Side-chain replacements in a nanobody designed against UPF0235 protein A2Z35_02180

The target is UPF0235 protein A2Z35_02180 from Actinobacteria bacterium RBG_19FT_COMBO_36_27, or possibly one domain of it: MKTENVKLIITPNSAVSGVYGTYKDRIKIKLNSIPEKGRANKELIKFISNKTGVPRKNIKIIAGEKSIYKEISINHDKDLDLTSKLLSD

The starting binder is a nanobody (VHH): QVQLQESGGGLVEAGGSLRLSCLGSGLTDDNYAIGWFRQAPGKEREFVASILMGYSNTNYADSVKGRFTISRDNAKNTVYLQMSSLKPEDTAVYYCAGDHILDWSVWGQGTQVTVSS

Backbone model:
């Protein structure tokens, strides 16, 4: 098991959840969710889990819970860099 | 700065295919997403597809998934939208847009696609 930390920029209210680029050292993710009461955060964890195959319980928001500038911790045993997985199909 | 120009629109029969092109200028790094949006008469503009300029990631609206393919040729500064199995409900003005620092802040002029039944 290893832990990867990933810095993100998060925008809710997108028609399609997905990765839309990078900005500085952050991955831009847009989410198909309304911006209320942690729904964007729940959708983010769901999106990362689906994209990477890592169980939701192993994905934590470790900084920026109430900010568009977030950092997540991913605890996994995958044989690849998850940053690269997020930036690919 | 970044400028985008669409081409390739036209009239096509249902079930047919069409390829749209988005020629970009000022695209000098891989931090951009380029996307296609469309707007039918009396409807709001809707997202169709997007591609990262330096990576393999693509995004598609459910309504076009499996029928449309977005691609790029970075040597030509061009993003393509290959549309197949076209339906009358795909009739719209198609816009190319850029997403970098600001969300979808650069837009082309649009190209009309009309699908006859």
């Amino acid at each position: 098991m290893k832990t990867e930390n990933v810095k993100l920029i998060i925008t809710p209210n997108s028609a399609v959840s997905g990765v839309y680029g990078t900005y500085k050292d952050r991955i831009k993710i847009k989410l198909n969710s309304i911006p209320e009461k942690g729904r964007a955060n729940k959708e983010l964890i769901k999106f990362i889990s689906n994209k990477t195959g890592v169980p939701r319980k192993n994905i934590k928001i470790i900084a920026g819970e109430k900010s568009i500038y977030k950092e997540i911790s991913i605890n996994h045993d995958k044989d690849l860099d998850l940053t690269s997985k997020l930036l690919s199909d | 700065q970044v400028q985008l120009q669409e081409s390739g629109g036209g009239l096509v029969e249902a079930g047919g295919s069409l390829r749209l092109s988005c020629l970009g200028s000022g695209l000098t790094d891989d931090n951009y997403a380029i996307g296609w949006f469309r707007q039918a008469p009396g409807k709001e503009r809707e997202f169709v597809a997007s591609i990262l300029m330096g990576y393999s990631n693509t995004n598609y609206a459910d309504s076009v998934k499996g029928r449309f393919t977005i691609s790029r040729d970075n040597a030509k500064n061009t993003v393509y939208l290959q549309m197949s199995s076209l339906k009358p409900e795909d009739t719209a003005v198609y816009y190319c847009a850029g997403d970098h620092i600001l969300d979808w802040s650069v837009w082309g002029q649009g190209t009309q696609v009309t699908v006859s039944s």

Residues are numbered sequentially along each chain, not by an antibody scheme. All structures and changes in binding described here come from computation, not experiment.

The site centres on a target strand running through V19, Y20, G21, T22 and Y23, with the strand lysines K28 and K30 and the C-terminal stretch L86 to D89 completing it. In the starting model, the binder's A33, F47, L52, N59 and W104 gather around the target's Y20, and N31 in CDR1 hydrogen-bonds to the target's T22. CDR2 residues Y55 to T58 engage the target's C-terminus, while D99 and D103 in CDR3 form salt bridges with its lysines. Each mutant is built on and compared with the current lead, the best design so far, which at first is the starting nanobody.

Mutant 1. Y55I ranks far worse than the starting design. In the start, this CDR2 tyrosine rests against the target's L87; with isoleucine, the nanobody can no longer be placed reliably on the target. A leucine might seem a natural partner for isoleucine, so hydrophobic character alone is evidently not enough. The reach and flat face of the ring probably matter.

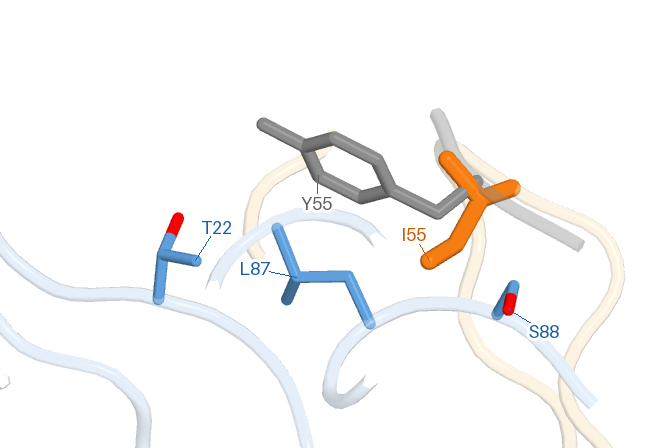
Y55I beside target residues T22, L87 and S88, with the old side chain in gray, the new one in orange and the target's residues in blue. Here and below, any dashes link polar atoms that lie close in one sampled model; the text counts only contacts that most of the models share.

Mutant 2. Y55L is expected to be a weaker binder than the start, which remains the current lead. Again the tyrosine that touches the target's L87 is removed, and again the model settles on no dependable binding mode. Leucine lacks the β-branch of isoleucine, so the missing aromatic ring is a likelier shared cause than branching next to the backbone.

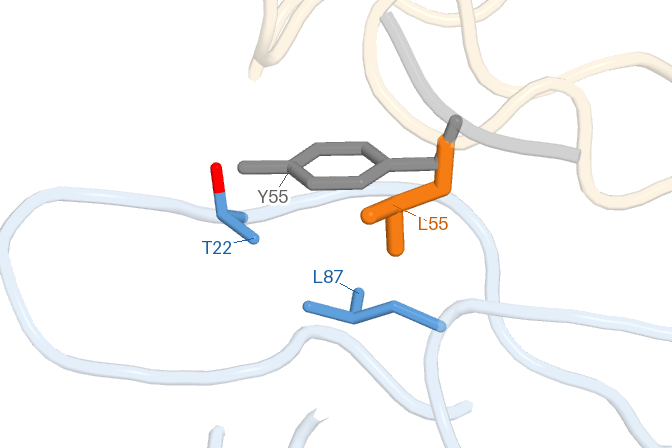
Y55L overlaid on the earlier design's pose, with target residues T22 and L87.

Mutant 3. With S56P, predicted affinity is much higher. The CDR2 serine hydrogen-bonds to the backbone of the target's D89, whereas the proline lies against the target's S88. Its neighbours gain as well: the binder's Y55 now touches the target's T22, and N57 reaches the target's V19. Proline restricts the backbone, and in this sequence it may favor a loop shape that seats the adjacent side chains better. This mutant becomes the current lead.

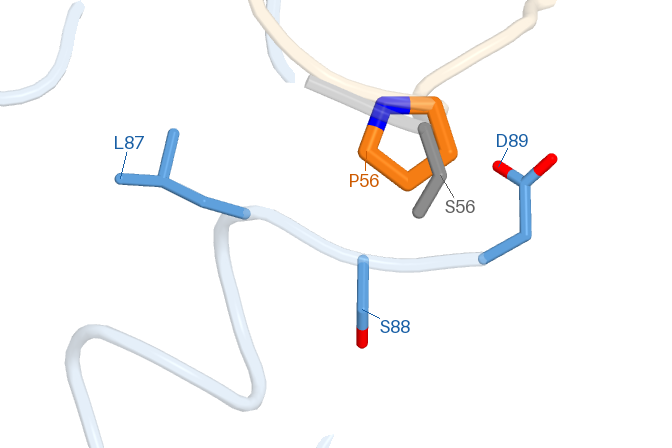
S56P with target residues L87, S88 and D89.

Mutant 4. The predicted effect of S50R is strongly negative. In the current lead, this small CDR2 residue sits against the target's Y20. Arginine keeps that contact and adds a hydrogen bond to the backbone of the target's V19, while the binder's Y55 and T58 pick up hydrogen bonds to the target's T22 and D89. However, the binder's F47 loses Y20, and L52 loses the target's V19 and G21. The long, charged side chain seems to disturb packing that the added bonds cannot make up for.

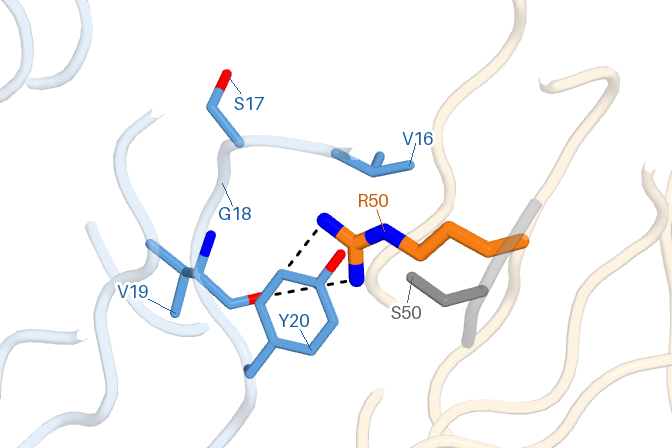
S50R with target residues V16, S17, G18, V19 and Y20.

Mutant 5. P56N is predicted to be very damaging. The proline's contact with the target's S88 gives way to a main-chain hydrogen bond with the target's D89, to which the binder's T58 also gains a bond. Meanwhile, the contacts that arrived with proline disappear: Y55 leaves the target's T22 and N57 leaves its V19. Asparagine apparently does not support the same seating of CDR2.

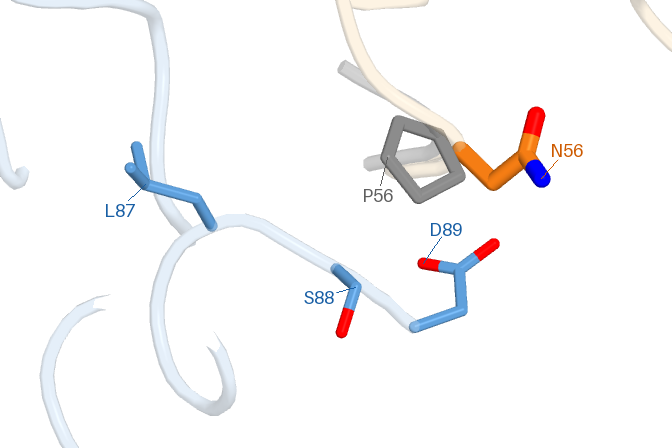
P56N with target residues L87, S88 and D89.

Mutant 6. S50T/Y55L ranks well below the current lead. There, S50 touches the target's Y20, and Y55 spans the target's T22 and L87; the double mutant yields no trustworthy complex. Y55L was already unfavorable on the starting design and may be responsible, so the effect of threonine at position 50 cannot be separated out.

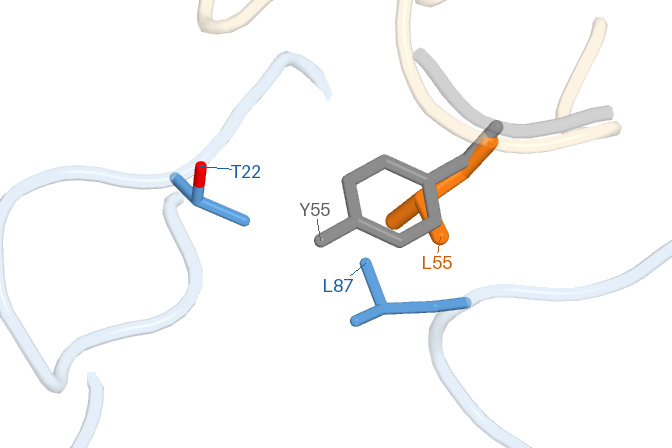
Y55L overlaid on the earlier design's pose, with target residues T22 and L87.

Mutant 7. D99F is expected to be a much weaker binder. This CDR3 aspartate forms salt bridges with the target's K28 and K30, and with phenylalanine the binder's placement becomes uncertain. A bulky, neutral ring cannot pair with lysine charges as a carboxylate does. The lost charge is a plausible cause, although the added bulk may contribute.

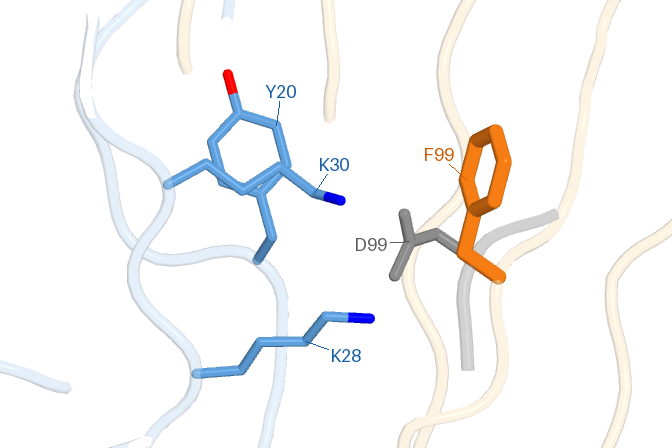
D99F overlaid on the earlier design's pose, with target residues Y20, K28 and K30.

Mutant 8. For N31H/P56N, predicted affinity is far lower. The pair replaces the CDR1 asparagine that touches and hydrogen-bonds to the target's T22, along with the proline beside the target's S88. No reliable model of the complex results. Because P56N alone carries a large predicted penalty on the same lead, this says little about histidine at position 31.

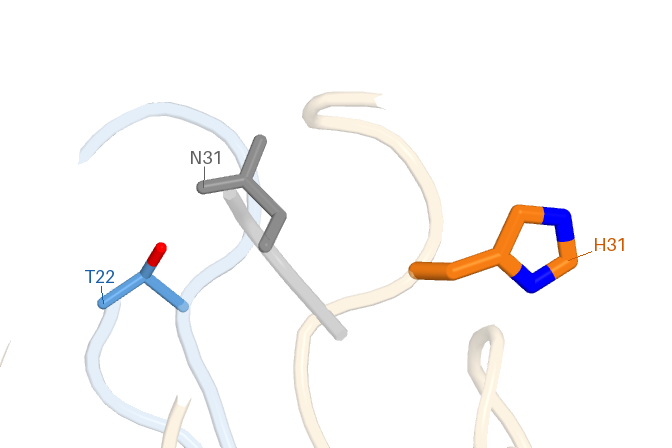
N31H overlaid on the earlier design's pose, with target residue T22.

Mutant 9. N57V is predicted to be advantageous. The CDR2 asparagine lies against the target's V19, L87 and S88 and hydrogen-bonds to the backbone of its L86 and S88. Valine gives up those bonds but keeps the packing, and the binder's P56 and T58 each gain a hydrogen bond to the target's D89. A spot bordered by valine and leucine probably suits a compact nonpolar group, which is also easier to strip of water than an amide. The current lead now carries S56P/N57V.

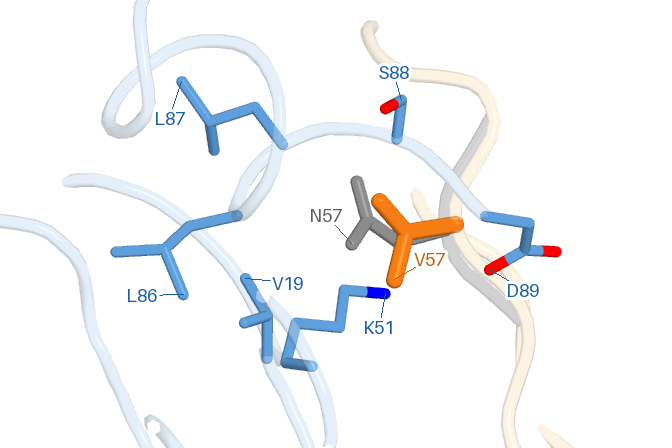
N57V with target residues V19, K51, L86, L87, S88 and D89.

Mutant 10. A33L ranks much worse. Both alanine and leucine at this CDR1 position touch the target's Y20, and in the mutant the binder's N31 makes closer contact with the target's T22. Yet F47 loses the target's Y20, L52 its V19, and Y55 its T22. The larger side chain probably acts as a wedge, keeping other binder residues off the strand.

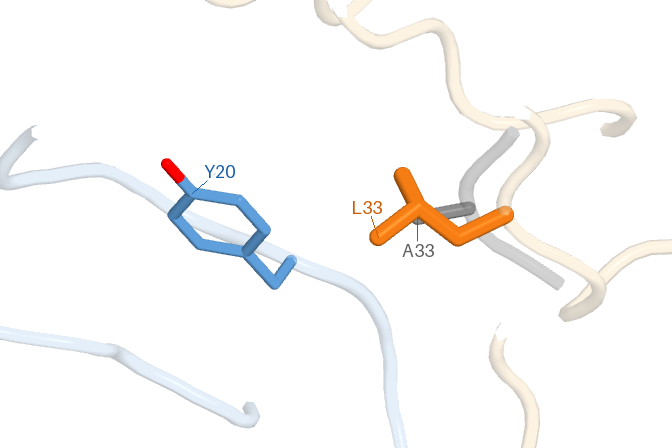
A33L with target residue Y20.

Mutant 11. The predicted effect of N31Q/L52A is positive. Glutamine keeps the hydrogen bond that N31 makes to the target's T22 and, being longer, also packs against its T22 and Y23 and bonds to the backbone of its K24. In CDR2, L52 lies across the target's V19, Y20 and G21, whereas alanine only grazes Y20 and G21. Elsewhere, the binder's W104 gains contact with the target's K30, and D103 loses its salt bridge to the target's K28. The reach of glutamine may help, as may the room freed by alanine, but neither replacement is tested alone. Both are carried into the current lead.

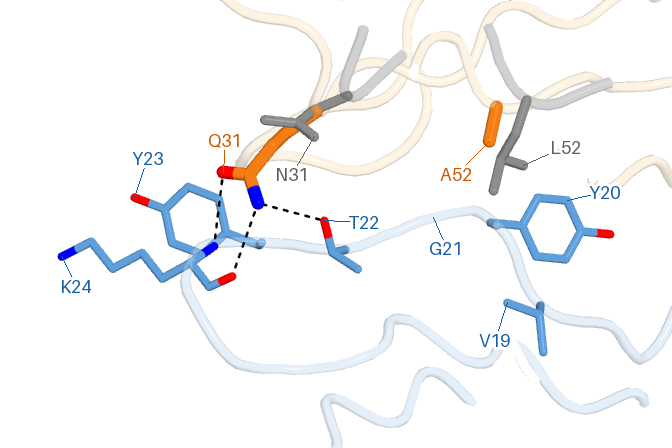
N31Q/L52A with target residues V19, Y20, G21, T22, Y23 and K24.

Mutant 12. A52Y is expected to be a far weaker binder. Where alanine scarcely meets the strand, tyrosine packs against the target's Y20 and G21 and hydrogen-bonds to the side chain and backbone of its T22. The binder's D103 also regains the target's K28. However, Q31 loses its packing on the target's T22 and Y23 and its bond to the K24 backbone. Positions 31 and 52 appear to compete for space near T22, so filling the gap comes at a neighbour's expense.

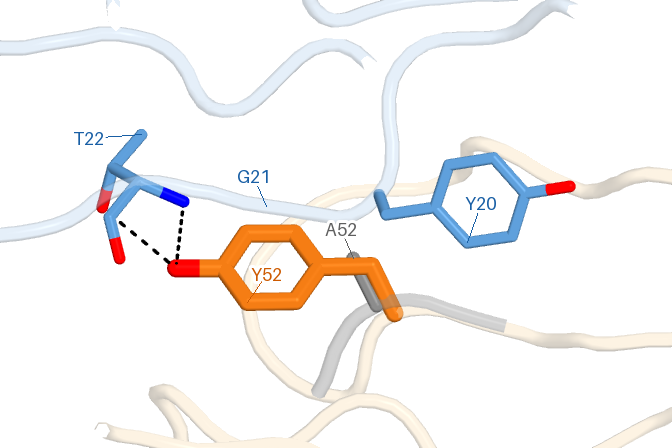
A52Y with target residues Y20, G21 and T22.

Mutant 13. P56S is predicted to be tolerated, ranking about level with the current lead, which keeps its proline. Serine gives up the contact with the target's S88 but retains the main-chain hydrogen bond to its D89, and no other contacts change. The large benefit of proline in mutant 3 therefore depends on context. The replacements added since may hold CDR2 in place without it, though the contacts do not establish this.

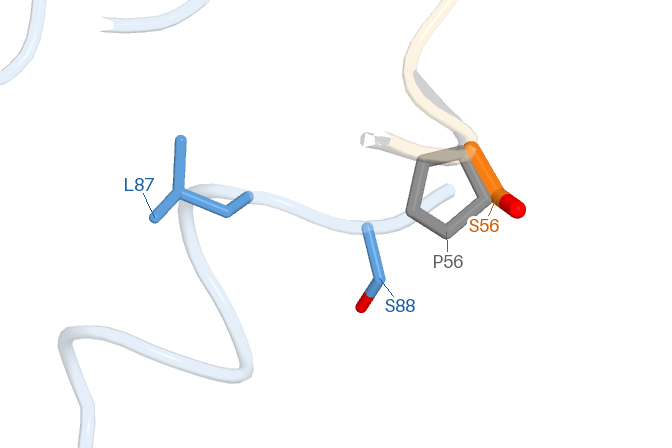
P56S with target residues L87 and S88.

Mutant 14. Predicted affinity falls sharply with T58N/D99E. In the current lead, T58 hydrogen-bonds to the target's D89 through its backbone and side chain, and D99 pairs with the target's K28 and K30. The mutant has no well-defined position on the target. Although the replacements preserve polarity and charge respectively, geometry may be demanding at either site, and the loss cannot be assigned to one of them.

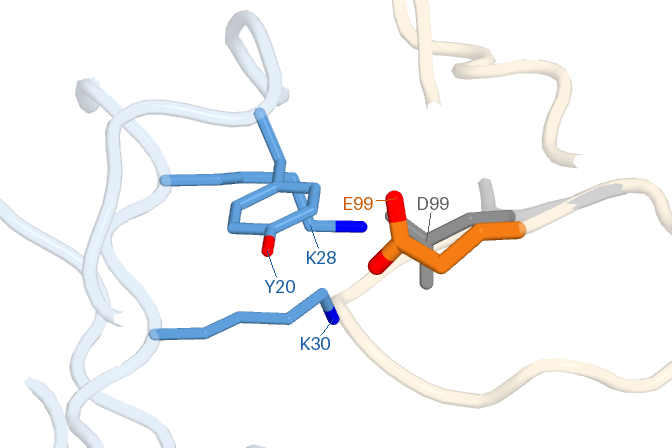
D99E overlaid on the earlier design's pose, with target residues Y20, K28 and K30.

Mutant 15. N59Y ranks far below the current lead. This CDR2 asparagine hydrogen-bonds to the backbone of the target's V19 and touches its Y20; with tyrosine, the predicted complex is unreliable. A short amide is well suited to bonding with the backbone of a strand. The ring probably cannot reproduce that bond and may crowd the surroundings of Y20.

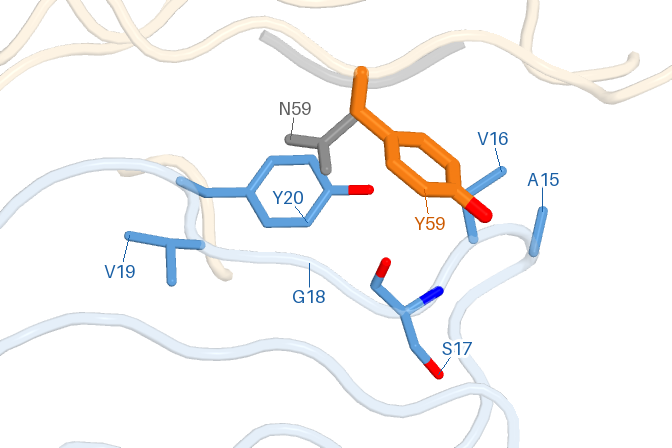
N59Y overlaid on the earlier design's pose, with target residues A15, V16, S17, G18, V19 and Y20.

Mutant 16. T58I is predicted to be damaging. The threonine's hydrogen bonds to the target's D89 are replaced by only a glancing contact, and the binder's P56 also loses its hold on the target's S88 and D89. Isoleucine is β-branched like threonine but has no hydroxyl to offer a carboxylate, which suggests that this polar link helps secure the target's C-terminus.

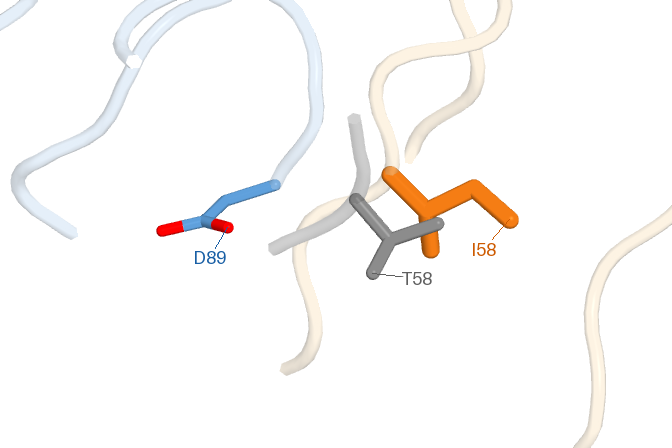
T58I with target residue D89.

Mutant 17. With S50D, the predicted effect is large and negative. Aspartate touches the target's Y20, as serine does, and adds a hydrogen bond to it, while the binder's L102 gains contact with the target's I68. But F47 again loses Y20, and D99 loses its salt bridge to the target's K28. Since arginine also fares badly here, a larger, charged side chain of either sign seems ill suited to this close-packed spot.

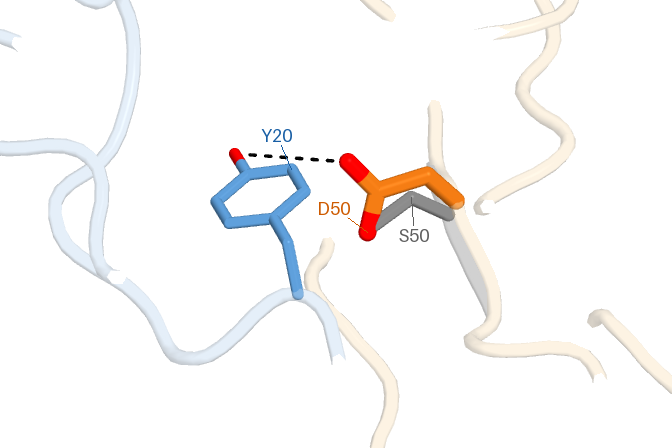
S50D with target residue Y20.

The best design overall is mutant 11, which carries N31Q/L52A/S56P/N57V. It ranks far better than the start, and its interface is predicted with confidence.

Its sequence is: QVQLQESGGGLVEAGGSLRLSCLGSGLTDDQYAIGWFRQAPGKEREFVASIAMGYPVTNYADSVKGRFTISRDNAKNTVYLQMSSLKPEDTAVYYCAGDHILDWSVWGQGTQVTVSS

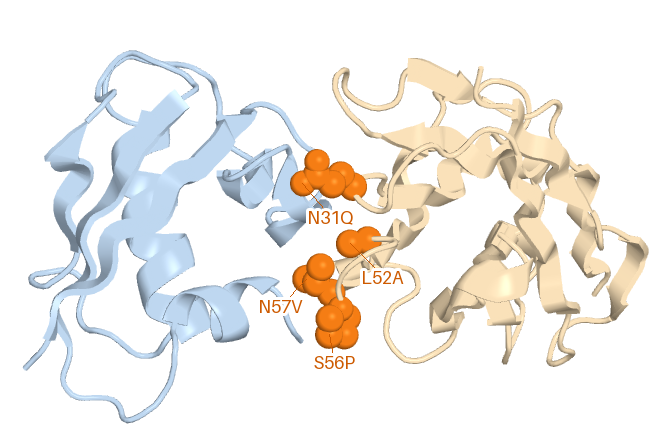
The whole final complex, with the target in pale blue, the binder in pale orange and the side chains that differ from the start as orange spheres.

Around the target's Y20, the predictions favor small binder residues at 33 and 50, which leave room for F47 and W104, and an asparagine at 59 that bonds to the target's V19 backbone. Along the target's T22 to K24, they favor glutamine at 31 together with alanine at 52. Toward its C-terminus, they favor tyrosine at 55, a compact nonpolar residue at 57 and the hydroxyl of threonine at 58. Proline is favored at 56, although serine does about as well in the final background. The target's K28 and K30 appear to want the short acidic side chain of D99, with D103 also pairing with K30, though D103 is never varied.

The predictions disfavor added bulk at 33, 50 and 59, charge at 50, tyrosine at 52, aliphatic residues at 55, asparagine at 56, and hydrophobic replacements at 58 or 99. On this target, a new hydrogen bond is not expected to pay off when the side chain that makes it displaces its neighbours from the central strand.